Designing a minibinder against a HicA family toxin

The starting design is a helical minibinder of 83 residues that lays its first two helices against the target, a HicA family toxin of a type II toxin-antitoxin system from the Terrabacteria group. All structures and outcomes here are model predictions, not experimental results.

Target sequence: MSRLPTVTPRQVIAALEKAGFIVDHQTGSHVVLWSKSDDQRVVVPWHNRDLGRGLTLRIIKSAGLTRDEFMKLLK

Starting design: MSEAEEALEEVYELGIDPARRSPDLREAAEFFLALLKQAFRGDPEIVREAERLYRELTGGRYTRENVLRFVDRAREELLRRLQ

Here is the predicted structure of the unmutated complex.
Amino acid sequence: MSRLPTVTPRQVIAALEKAGFIVDHQTGSHVVLWSKSDDQRVVVPWHNRDLGRGLTLRIIKSAGLTRDEFMKLLK
Amino acid sequence: MSEAEEALEEVYELGIDPARRSPDLREAAEFFLALLKQAFRGDPEIVREAERLYRELTGGRYTRENVLRFVDRAREELLRRLQ
Repeated sequence: MSRLPTVTPRQVIAALEKAGFIVDHQTGSHVVLWSKSDDQRVVVPWHNRDLGRGLTLRIIKSAGLTRDEFMKLLK
Repeated sequence: MSEAEEALEEVYELGIDPARRSPDLREAAEFFLALLKQAFRGDPEIVREAERLYRELTGGRYTRENVLRFVDRAREELLRRLQ
């Protein structure tokens, strides 16, 4: 079972877009994405550093993704 | 440190900088609260406590002092509940 790699906000947003989320809006501190099919909103912090593994796991879980699904979307 | 505690510390680190520096204090407080609620969506007691602290400490008034107090108190109180 693969460990979750460290990822940036940009990588998380790209993966969420592949999963069907679209950017709803962005502020200086974060991006809000929305999935019409699942009626889900996800907030991703916006900065150029890596996200912590714990927070990343909670973000992808809140998006309805398993770790394995997310990792496939990073490729 | 647990995965939940790591997430809380990162949410705090992300929220404290806008609370200290952003001219948009409402946005800073709401950003921090939104991250908390998302990170702990599966734990309604944590979410309820975060919302209570938000209401109690800002009271709809978004001063630098009130927002900083909210961010600091939320970290302290929620960390205690996770331990």

On binder helix 1, E3 forms a salt bridge with target R58, E10 hydrogen bonds to the backbone of target G52, and L14 rests on target P45. On helix 2, E27 and F31 meet the target's T27 to H30 stretch, L35 and Q38 lie against its V43, and A39 holds its R58.

Each design is made from, and compared with, the baseline, meaning the best design so far. Changed residues are always the binder's, and the partners they touch are the target's.

What happens with A4R, F31I, L35I and Q38E together? A4 grazes target R58, F31 touches S29 and H30, and L35 covers V43 and P45. Q38 contacts V42, V43 and S62 and hydrogen bonds to the V43 backbone.

Result: The design is predicted to bind much more weakly, and has no reliable pose. No single change can be blamed.

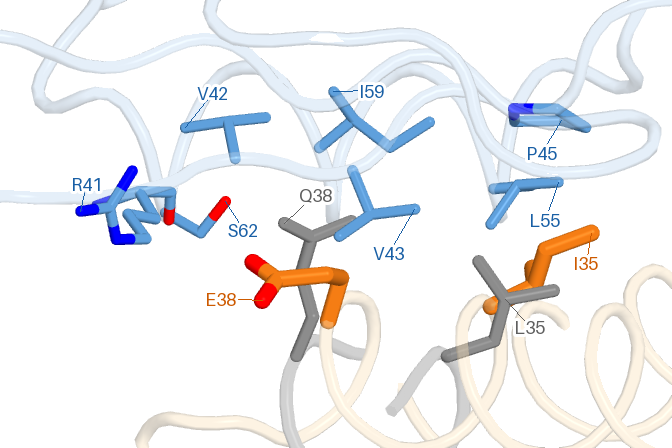
Q38E and L35I near target V42, V43, P45 and S62, with old side chains gray, new ones orange and target residues blue. Each close-up shows one of several predicted models, with close polar atoms joined by dashes; the description keeps to bonds found in a majority of the models.

What does E10F do, putting a ring in place of the glutamate that bonds to target G52 and leans on L55?

Result: Predicted binding is much weaker, and the binder cannot be placed with confidence. Phenylalanine's side chain cannot make that hydrogen bond, which may be why.

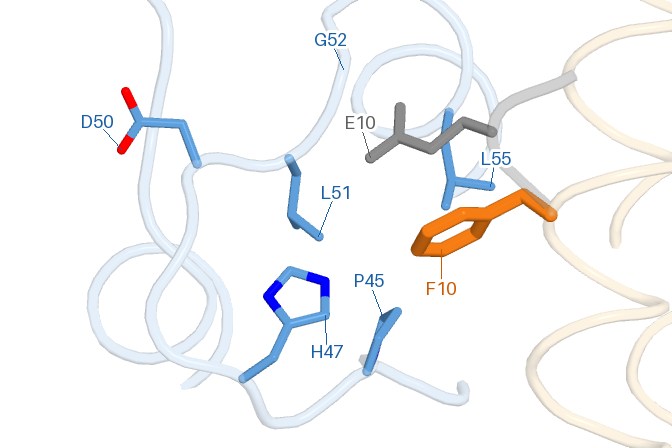
E10F beside target L51, G52 and L55.

How about E10R, which reverses the charge at the same contact with target G52 and L55?

Result: This too is predicted to bind much more weakly, with no dependable pose. G52 leads into a target helix, and the exposed backbone NH groups there probably prefer an acid.

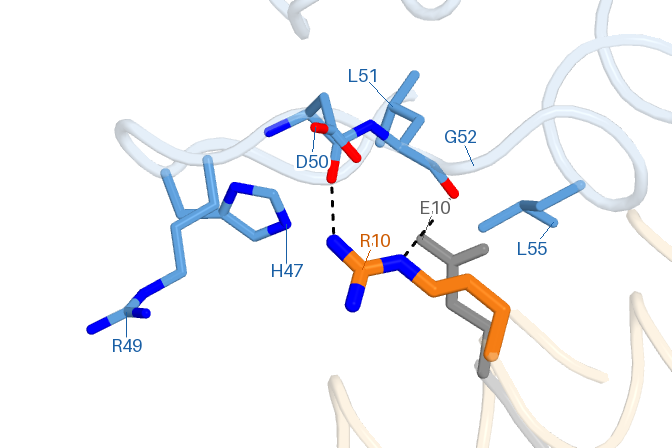
E10R beside target R49, G52 and L55.

What follows from A4Q, A7D, F31H and Q38L? Both alanines sit by target R58, F31 touches S29 and H30, and Q38 bonds to the V43 backbone.

Result: The design is predicted to bind more weakly. Q4 still only grazes R58, D7 forms a salt bridge with it, and H31 hydrogen bonds to H30. L38 turns to L55, R58 and I59, while binder L35 loses V43. Letting go of that target strand may outweigh the gains.

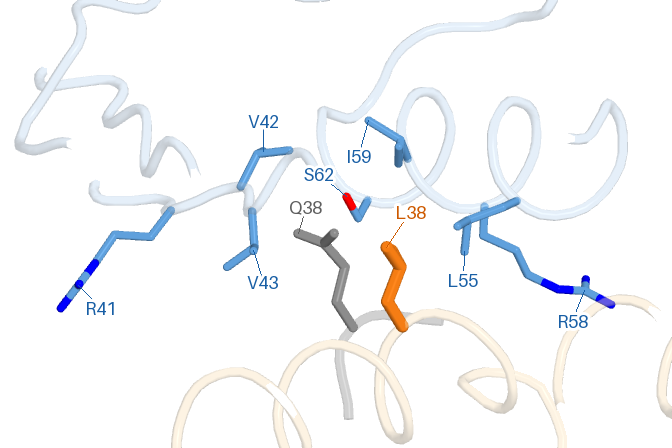
Q38L among target V43, L55, R58 and I59.

What is the effect of L35W, enlarging the leucine that covers target V43 and P45?

Result: Much weaker binding is predicted, and the pose is uncertain. Tryptophan may be too bulky for this patch.

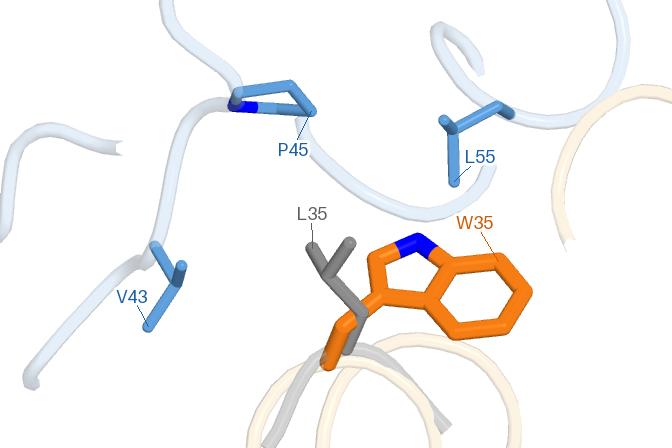
L35W laid onto the earlier design's pose, near target V43, P45 and L55.

What if E10G removes the side chain that reaches target G52 and L55?

Result: The design is predicted to bind more weakly and finds no settled placement. Glycine offers no acid to the target backbone and may also loosen helix 1.

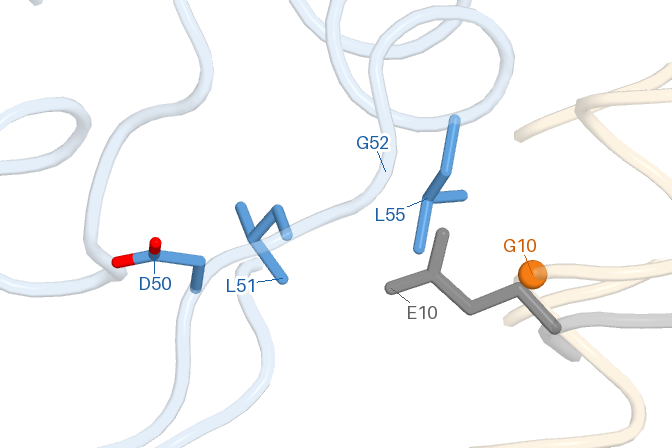
E10G near target L51, G52 and L55.

How does P18Q fare, replacing a helix 1 proline that has no lasting contact with the target?

Result: It is predicted to bind much more tightly and becomes the baseline. Q18 meets target S29 and binder V11 gains target L55, although binder R41 loses its hydrogen bond to target Q40. Glutamine likely helps by reaching the loop, and removing proline may let the helix sit better.

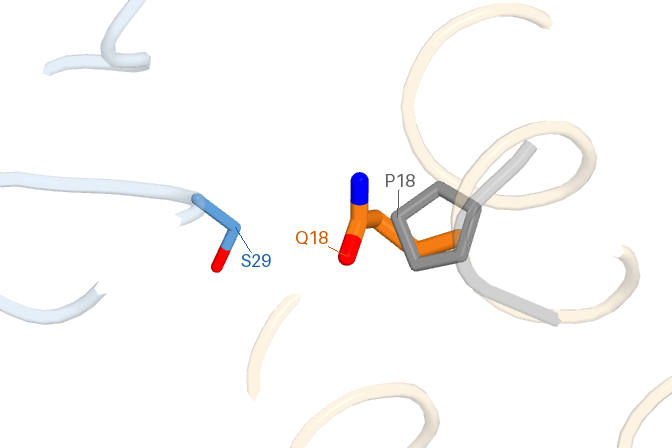
P18Q beside target S29.

What comes of E27D, shortening the acid that touches and hydrogen bonds to target T27?

Result: The design is predicted to bind much more weakly. D27 bonds to both T27 and S29, but binder V11 loses L55 and Q18 loses S29. In this setting, the shorter acid may gain its bonds at the expense of helix 1's fit.

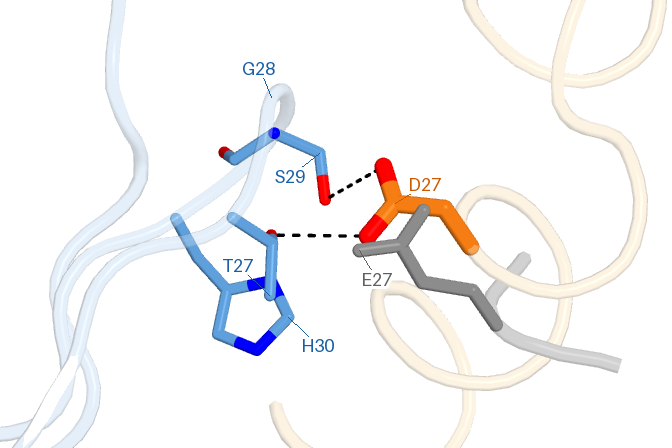
E27D with target T27, G28, S29 and H30.

Does it matter if E76R reverses a charge on helix 4, at a position with no regular target partner?

Result: Predicted binding is about the same, probably because R76 also stays clear of the target. The change is not kept.

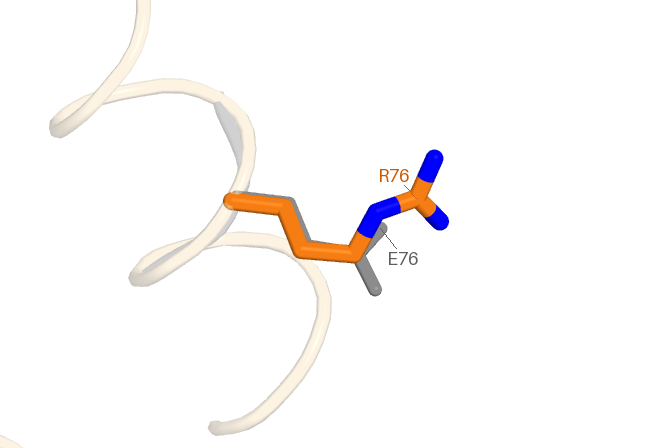
E76R, with no target residue close enough to draw.

What about E10D, Q18P, F31A and R73E? E10 meets target G52 and L55, Q18 touches S29, F31 touches S29 and H30, and R73 lies outside the interface.

Result: Together they give much weaker predicted binding. D10 bonds to the G54 and L55 backbone, but P18 loses S29, A31 only brushes its partners, and E73 has none. Restoring proline is a plausible cause, given the earlier effect of P18Q, though it is not isolated here.

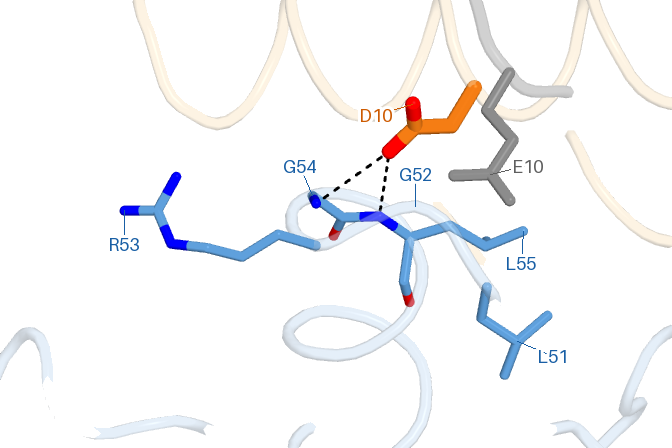
E10D beside target G52, R53, G54 and L55.

How does L35R play out, bringing a charge to the contact with target V43 and P45?

Result: The design is predicted to bind much more weakly, without a trustworthy pose. Those nonpolar partners probably suit leucine better than a long, charged side chain.

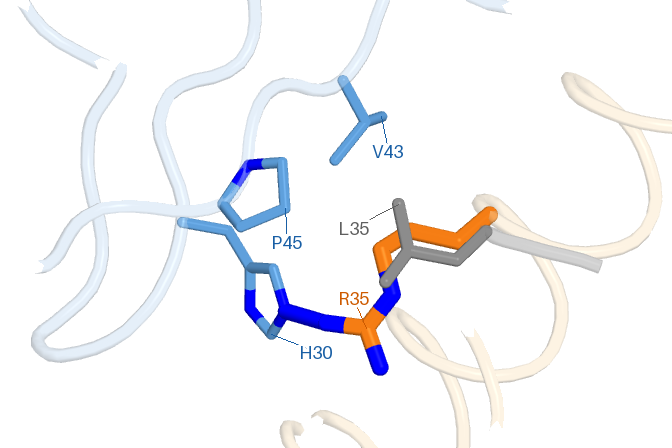
L35R near target H30, V43 and P45.

What do L14F, Q18E, E27K and F31M do together? L14 rests on target P45, Q18 on S29 and F31 on S29 and H30, while E27 bonds to T27.

Result: Binding is predicted to be much weaker. F14 adds H47, E18 keeps S29 and M31 keeps H30, but K27 loses touch with the target. Giving up the acid at 27 may contribute, since lysine's side chain cannot accept the loop's hydrogen bonds.

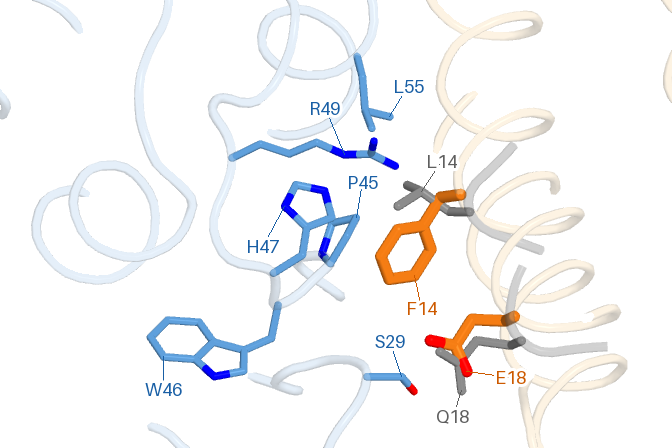
L14F and Q18E near target S29, P45 and H47.

What difference does V11I make, adding one carbon to the side chain against target L55?

Result: The design is predicted to bind more tightly, and I11 joins Q18 in the baseline. Its partner is still L55, so the gain may come from snugger hydrophobic packing.

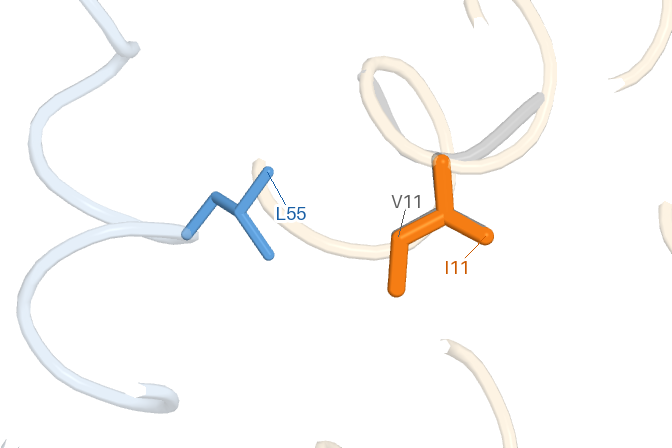
V11I against target L55.

Where do E10P, Q18V, F31I and L35M lead? E10 bonds to target G52, Q18 touches S29, F31 touches S29 and H30, and L35 covers V43 and P45.

Result: The design is predicted to bind much more weakly, and the binder shifts. P10 touches G54, L55 and R58 without a hydrogen bond, V18 leaves S29, I31 trades H30 for P45, and M35 adds L55 and I59. Binder E3 loses its salt bridge to R58. The new packing may not repay the lost polar contacts, and proline could distort helix 1.

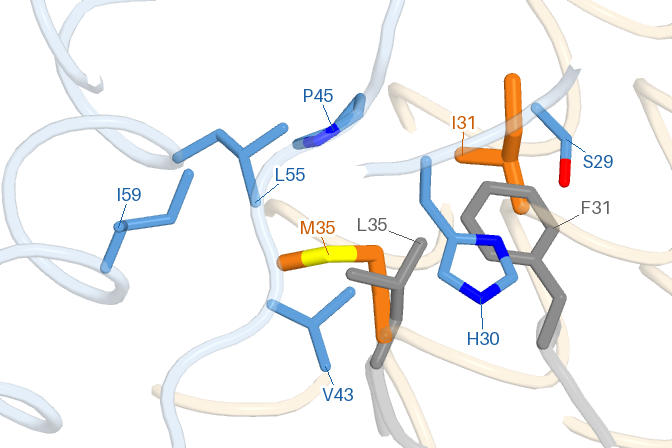
L35M and F31I near target S29, V43, P45, L55 and I59.

And E10W, L14Y, A39T and F40I? E10 meets target G52 and L55, L14 rests on P45, A39 bonds through its backbone to R58, and F40 skims R58.

Result: Much weaker binding is predicted. W10 spreads over P45, H47, R49, L51 and L55, and Y14 bonds to the S29 backbone, while T39 and I40 keep the old contacts. Binder Q18 and F31 lose S29, and L35 loses V43, suggesting that the large rings displace useful contacts.

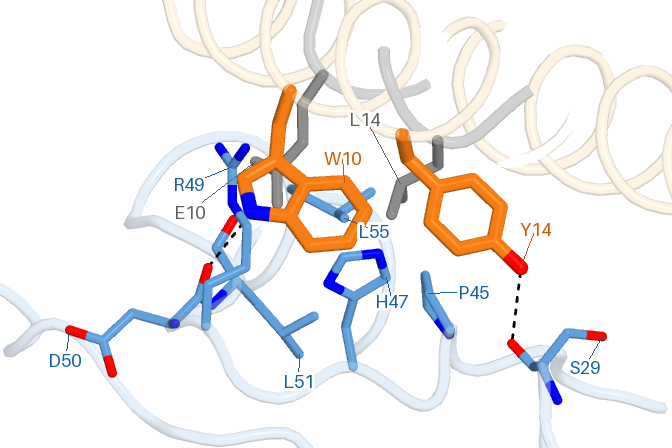
E10W and L14Y near target S29, P45, H47 and L55.

What does E10D do alone, shortening the acid at target G52 and L55?

Result: The design is predicted to bind about as tightly, and the baseline keeps E10. D10 touches both partners and bonds to the G54 and L55 backbone, so either acid appears to serve here.

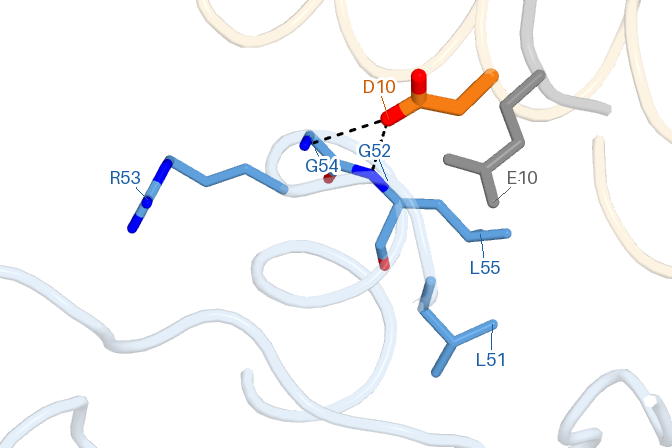
E10D with target G52, G54 and L55.

What happens when D72E lengthens a helix 4 acid that has no consistent target contact?

Result: Predicted binding is essentially unchanged, presumably because E72 also lies outside the interface. The baseline stands.

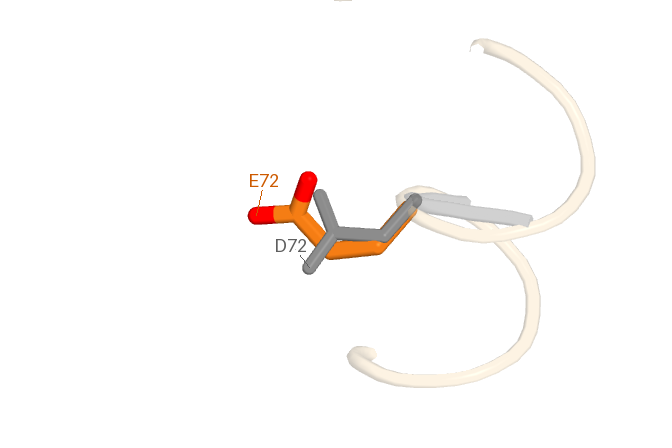
D72E, with no target residue near enough to show.

How do E10D, L14V, E27D and F31G fare, shrinking four side chains at once? E10 meets target G52 and L55, L14 touches P45, E27 touches T27, and F31 touches S29 and H30.

Result: The design is predicted to bind more tightly, and all four changes enter the baseline. D10 bonds to the backbone of R53, G54 and L55, V14 touches P45 and H47, and D27 bonds to T27, G28 and S29. G31 hardly reaches the target. Since E27D alone was strongly unfavorable on an earlier baseline, smaller neighbors may let it approach the loop more comfortably, but no one change can take the credit.

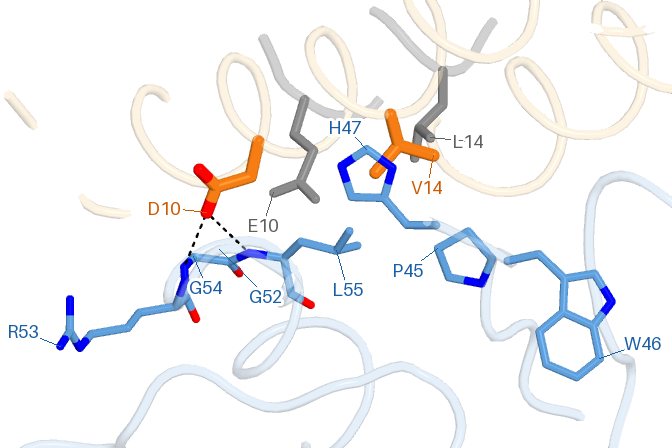
E10D and L14V near target P45, H47, R53, G54 and L55.

What if A39D puts an acid where alanine touches target R58 and bonds to it through the backbone?

Result: The design is predicted to bind more weakly, so A39 stays. D39 makes a salt bridge with R58 but loses the backbone hydrogen bond, and binder D10 loses its bond to target R53. The charge pair seems not to make up for these losses.

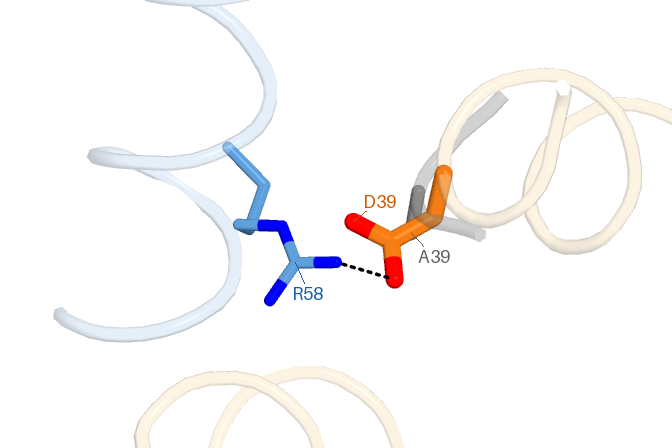
A39D beside target R58.

The best design overall carries E10D, V11I, L14V, P18Q, E27D and F31G. It is predicted to bind much more tightly than the starting design, with a confidently modelled interface.

Final design: MSEAEEALEDIYEVGIDQARRSPDLRDAAEGFLALLKQAFRGDPEIVREAERLYRELTGGRYTRENVLRFVDRAREELLRRLQ

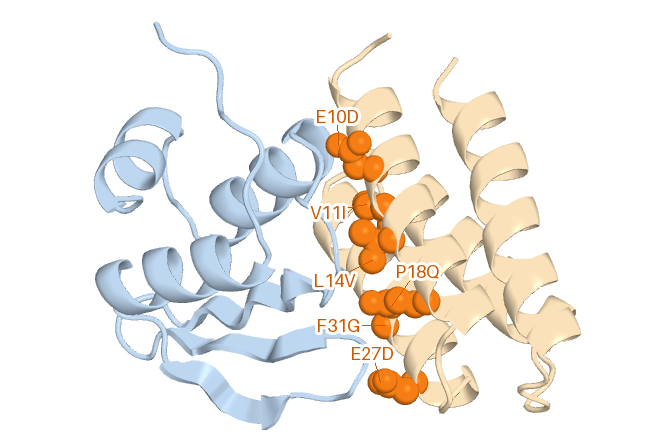
The whole final complex, with the target pale blue, the binder pale orange and side chains that differ from the start as orange spheres.

What does this target want from a binder? On helix 1, the predictions favor an acid at 10 for the backbone at the start of the target helix, isoleucine at 11 against target L55, and a modest hydrophobic residue at 14 against P45. Glutamine at 18 gives the largest predicted gain, and in the final design it bonds to the backbone of target S29 and W46.

On helix 2, they favor aspartate at 27 for the target's T27 to S29 loop, though only in the design that also has smaller residues at 10, 14 and 31. They favor keeping leucine at 35 over target V43 and P45, alanine at 39 beside R58, and glutamine at 38 on the V43 backbone, although 38 is never changed alone. They disfavor losing the acid at 10, proline at 18, tryptophan or arginine at 35, and aspartate at 39, and they do not reward new contacts reliably when established ones are given up.